# Fitting a minibinder to pyridoxamine 5'-phosphate oxidase

Our target, a pyridoxamine 5'-phosphate oxidase from the Terrabacteria group: MRPDDVREVLSRPLARALLTSRAPARLAYVARDGTPRVVPIGHHWDGAGFLMFTAPGAPKVRALEARPQVALTLDTEGFPPRALLVRGTARLGTVEGVPEEFLDASAPAGAGERAAFAAEARALYRRMTRIAVTPEWAKLLDFETTLPSALEELAAARDGGG

Our starting binder, 88 residues long: MTPEEQFATLLSILDEAQEEEEALGDPANKEYIELIKLLKKPISAAFNALFKKAKEGEGMTKEDYQKEGDSLFALFSNMIISGVPKNV

The site includes the target helix bearing Phe117, Glu120 and Leu124, with Phe102 and Tyr125 nearby, and the target stretch from Thr54 to Arg62. The binder lays its second and third helices across this surface, while its acidic side chains reach target Arg32, Arg62 and Arg127.

All structures and binding effects here are computed, so experiments might tell a different story.

## The third helix and its neighbours

We begin with L75V+M79L, which is predicted to bind far better than the start. Binder Val75 keeps its predecessor's contacts with target Ala116 and Phe117 and adds Glu113. Binder Leu79 rests against target Phe117, Glu120 and Ala121, giving up methionine's reach to Leu124. Binder Ser71 and Ala74 now meet target Glu113 and Pro108, respectively. Shorter side chains may seat the helix more closely, though we cannot divide the credit. Both edits carry forward.

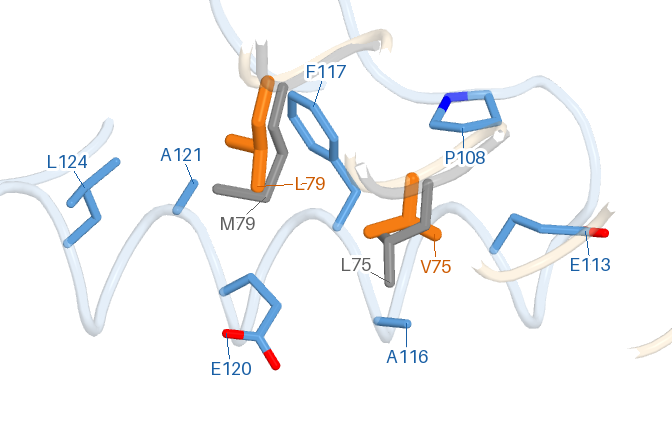
L75V+M79L near target Glu113, Phe117 and Glu120, with old side chains gray, new ones orange and target residues blue. Here and below, any dashes link polar atoms that lie close in one sampled model; only those that persist from model to model count as bonds in the text.

With L79S, predicted affinity falls sharply relative to the best design so far. The binder can no longer be placed reliably. A small, polar serine probably cannot replace leucine as a cover for target Phe117 and Ala121.

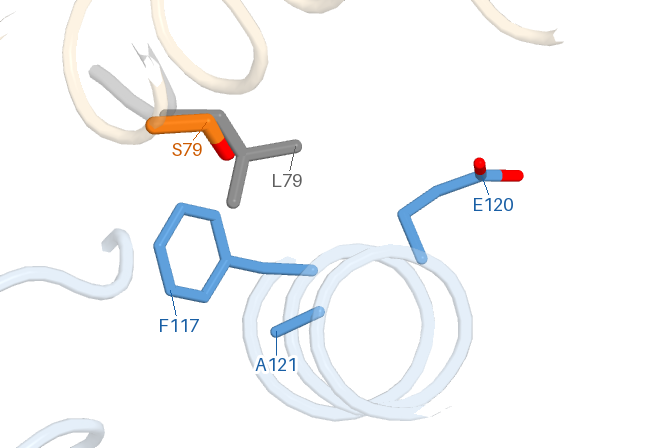
L79S beside target Phe117, Glu120 and Ala121.

The mutant N78Y+V88F is predicted to bind worse. Binder Asn78 hydrogen-bonds to the backbone of target Ser106; tyrosine trades that bond for contact with Ala107, and binder Ala74 leaves target Pro108. At the binder's tip, Val88 only grazes target Arg37, and phenylalanine finds no lasting partner. The lost bond is a plausible cause, but the edits are not separated here.

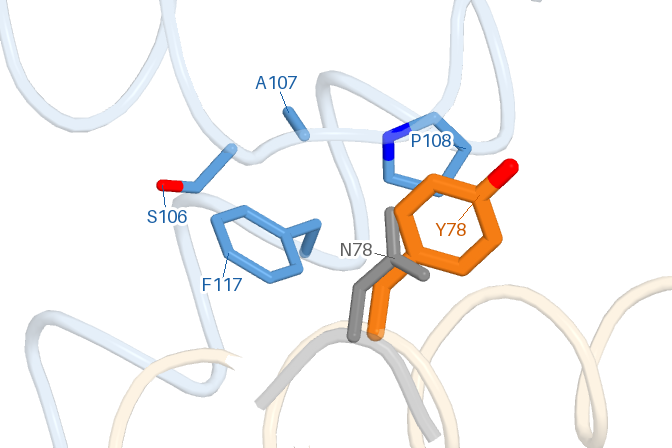
N78Y among target Ser106, Ala107, Pro108 and Phe117.

Y32V+N78Y+G83L is predicted to destabilize the complex greatly. On the binder's second helix, Tyr32 lies along target Ala55, Gly57, Ala58 and Pro59, and valine keeps none of this. Binder Tyr78 again lacks the backbone bond, while Leu83 gains packing and a backbone hydrogen bond at target Tyr125. The binder shifts, losing salt bridges to target Arg62 and Arg127, so the losses apparently outweigh the gains.

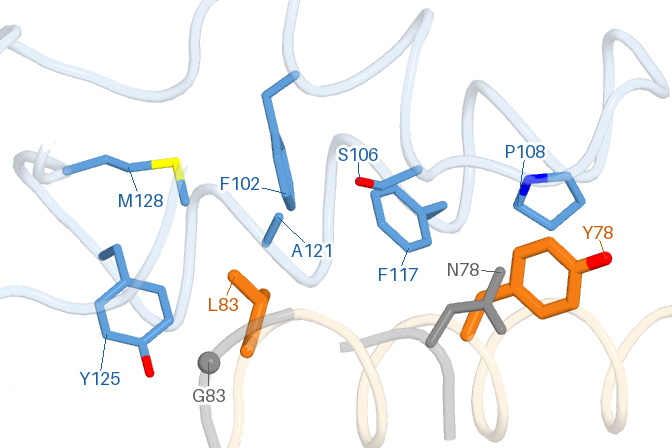
N78Y+G83L with target Phe102, Ser106, Phe117 and Tyr125.

For N78S+L79V+I81V, predicted affinity drops steeply, and no dependable arrangement emerges. These edits shorten third-helix side chains that meet target Ser106, Phe117 and Pro40. Together they may remove too much contact surface.

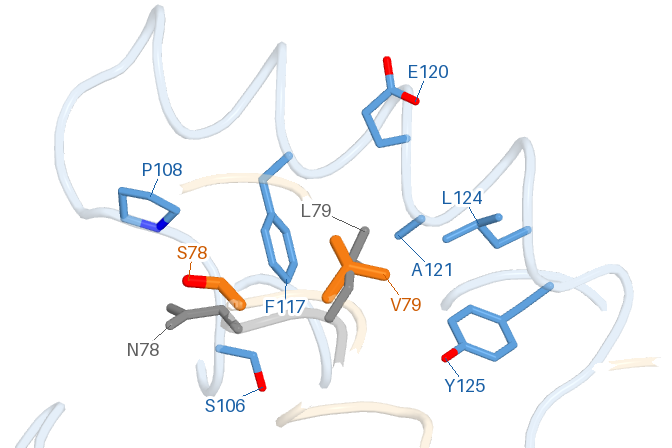
N78S+L79V near target Ser106, Pro108, Phe117 and Glu120.

## Around target Leu124 and Tyr125

L39A+I81P leaves predicted affinity about the same. Binder Ala39, on the second helix, still reaches target Leu124, but Pro81 loses isoleucine's contact with target Pro40. The binder repositions, gaining contacts at target Leu124 and Tyr125 while losing some at Glu113 and Pro108. It looks like an even trade, and the edits are not kept.

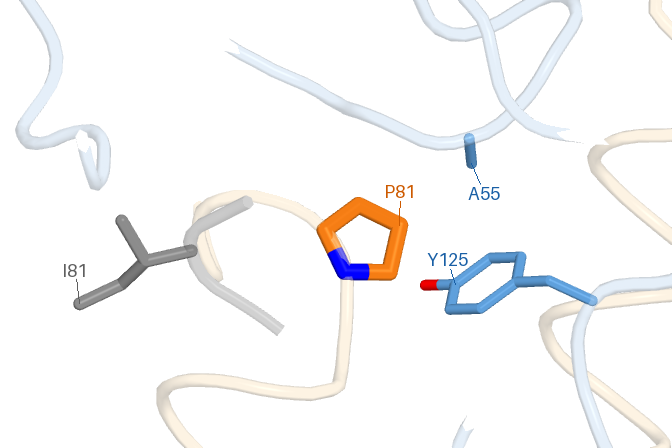
I81P near target Ala55 and Tyr125, with the old binder laid onto the new pose.

L39W+V88Y is predicted to bind much worse. Binder Trp39 spans target Leu124 and Tyr125, but binder Leu35 loses its hold on the former, and binder Ser71 parts from target Glu113. The terminal tyrosine has no stable contact. The bulky tryptophan may disturb neighbouring packing, although this pair does not isolate it.

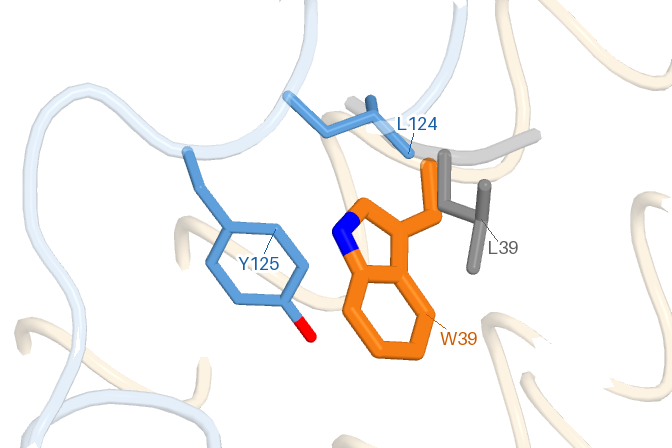
L39W beside target Leu124 and Tyr125.

## Along the target's Thr54 to Arg62 stretch

With V84G, predicted affinity rises. Valine in this binder loop makes no persistent contact, and glycine only brushes target Thr54, Pro59 and Lys60. Such light contacts hardly explain the gain; perhaps glycine lets the backbone turn more easily. The edit joins the best design so far.

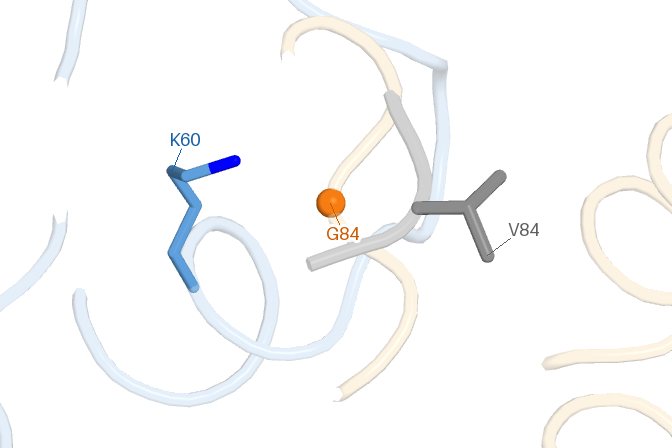
V84G near target Lys60.

N29H+S82T is predicted to destabilize the complex severely. Binder Asn29, in a loop, lies against target Arg62, which histidine merely skims. Binder Thr82 retains serine's backbone hydrogen bond to target Thr54 and adds packing there and at Tyr125, yet binder Leu39 loses target Leu124. The extra methyl might crowd this spot, but either edit could be responsible.

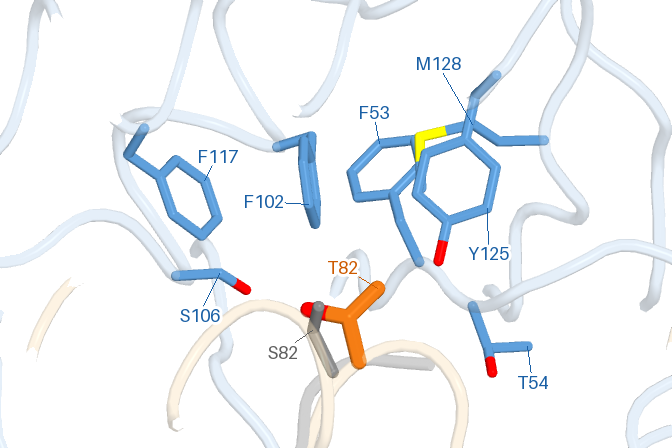
S82T among target Thr54, Phe102 and Tyr125.

The mutant Y32D is predicted to bind far worse, and its position on the target becomes uncertain. Aspartate is short and costly to strip of water, so it is probably a poor substitute for a ring lying along the target from Ala55 to Pro59.

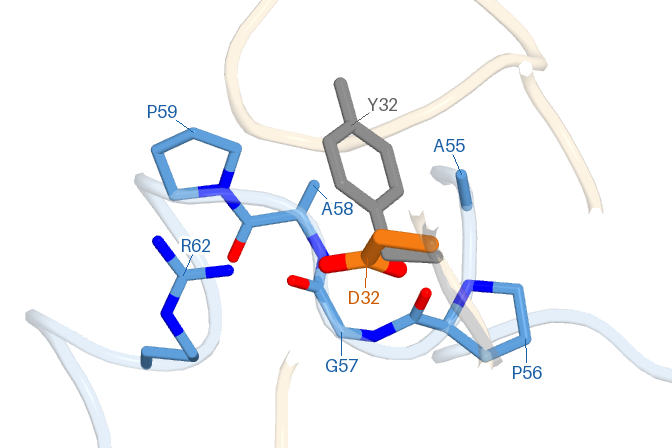
Y32D near target Ala55 to Pro59, with the mutant laid onto the earlier design's pose.

With Y32L, predicted affinity also falls a long way. Leucine makes only glancing contact with target Ala55 and Pro59. Hydrophobicity alone seems insufficient, which suggests that this surface suits a broad, flat ring.

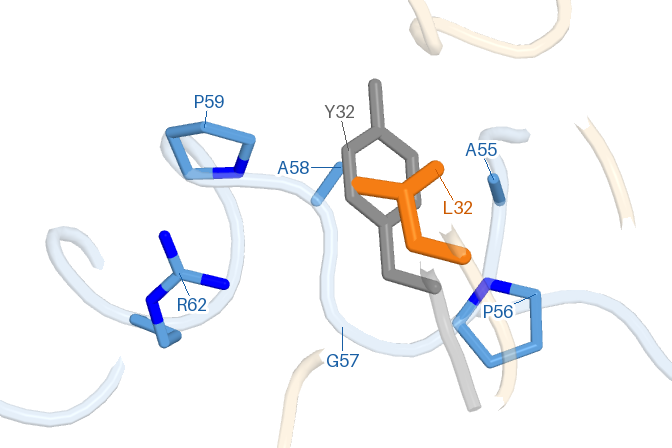
Y32L beside target Ala55, Gly57, Ala58 and Pro59.

## Target Ser106 and the charged rim

N78Y on its own is predicted to bind worse. Tyrosine touches target Ala107, Pro108 and Phe117, but the hydrogen bond to Ser106 disappears, as does binder Ala74's contact with target Pro108. Here we can assign the cost to one edit: the compact amide seems to fit better than the ring.

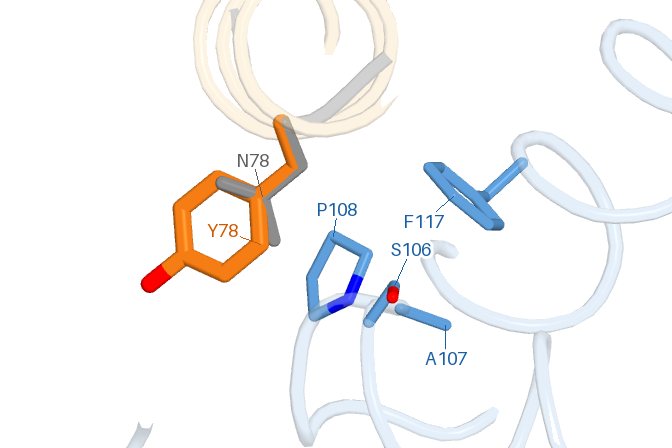
N78Y with target Ser106, Ala107, Pro108 and Phe117.

L24E+P42R+G83L is predicted to stabilize the complex. All three original residues scarcely reach the target. Now Glu24, on the binder's first helix, forms a salt bridge with target Arg32, and Arg42, on its second, forms one with target Glu120 while leaning on Ala123. Binder Leu83 hydrogen-bonds through its backbone to target Tyr125, and binder Ser82 gains a backbone bond with target Ala55. Matched charges and backbone bonds may both contribute, and all three edits carry forward.

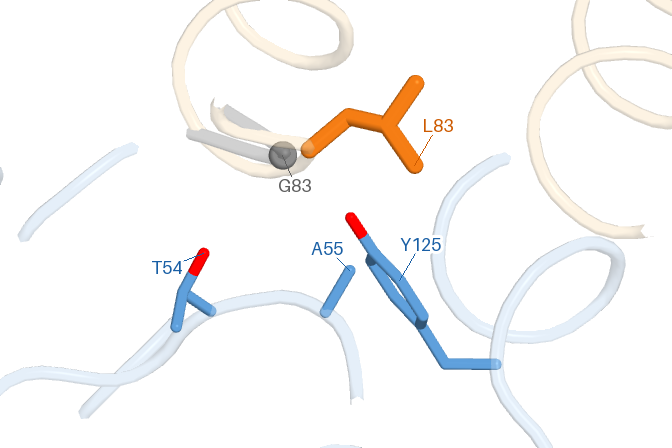
G83L near target Thr54, Ala55 and Tyr125.

Predicted affinity falls with E31K+Y32N+V88E. Reversing the charge of binder Glu31 removes its salt bridge to target Arg127. Binder Asn32 hydrogen-bonds to target Gly57 but covers less surface than tyrosine. Binder Glu88 pairs with target Arg37, yet also approaches the like-charged Asp33. Any of these edits could contribute to the decline.

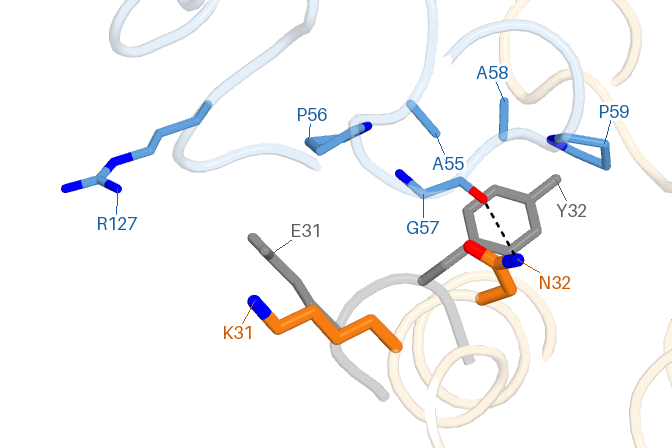
E31K+Y32N near target Gly57, Pro59 and Arg127.

## The binder's tail and the end of its third helix

V88A is predicted to bind about as well as the best design so far. Either side chain only grazes target Val39, so trimming it plausibly matters little. Valine stays.

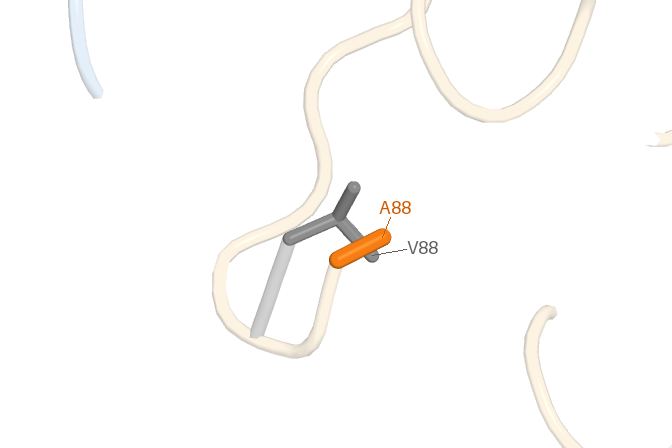
V88A, with no target residue close enough to be drawn.

E21D+L83I leaves predicted affinity essentially level. The shorter binder Asp21 loses the salt bridge to target Arg62, which instead hydrogen-bonds to binder Asn29. Binder Ile83 keeps the backbone bond to target Tyr125 and adds packing against Ala55, while binder Asp26 loses target Arg32. Gains and losses may cancel, and neither edit is retained.

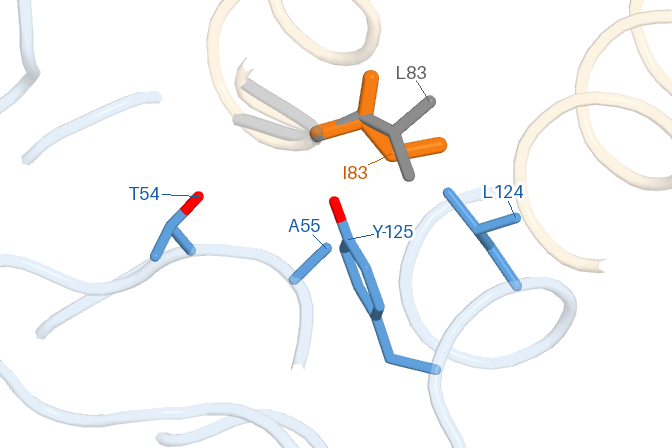
L83I beside target Thr54, Ala55, Leu124 and Tyr125.

N78Y+S82A makes little difference to the predicted stability of the complex. Binder Tyr78 lacks the bond to target Ser106. Binder Ala82 keeps serine's contacts with target Thr54 and Phe102 but drops its bonds to Ala55 and Tyr125. The contacts do not explain why these losses are tolerated, and the best design so far stands.

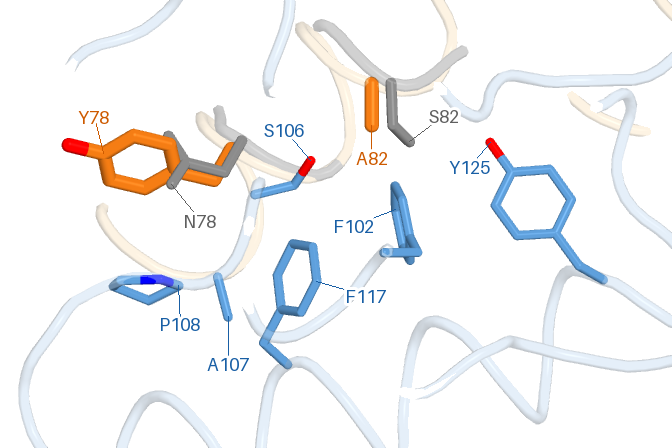
N78Y+S82A among target Phe102, Ser106, Phe117 and Tyr125.

## The whole interface

The best design overall carries L24E+P42R+L75V+M79L+G83L+V84G. It is predicted to bind far better than the start, with a confidently modelled interface.

Its sequence: MTPEEQFATLLSILDEAQEEEEAEGDPANKEYIELIKLLKKRISAAFNALFKKAKEGEGMTKEDYQKEGDSLFAVFSNLIISLGPKNV

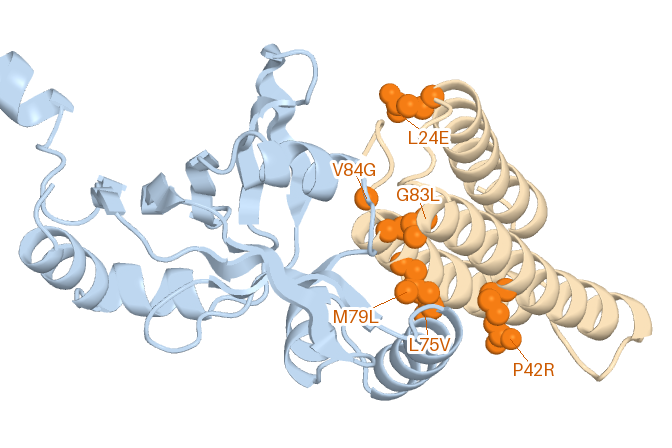
The final complex, with the target pale blue, the binder pale orange and side chains that differ from the start as orange spheres.

So what does this target want? The predictions favor compact hydrophobic side chains, binder Val75 and Leu79, against target Phe117, and binder leucines around target Leu124. They favor binder Tyr32 along the target's Ala55 to Pro59 stretch, and glycine at binder position 84.

For polar contacts, they favor binder Asn78 at target Ser106, a small residue at binder position 82, and backbone bonds to target Thr54 and Tyr125. The preferred rim has acids facing the target's arginines and an arginine facing its Glu120, though no mutant isolates these pairs.

The predictions argue most clearly against serine at binder position 79 and aspartate or leucine at 32. Tyrosine at 78 is usually unfavorable, while extra bulk at 39 or 82 is suspect only from combined edits.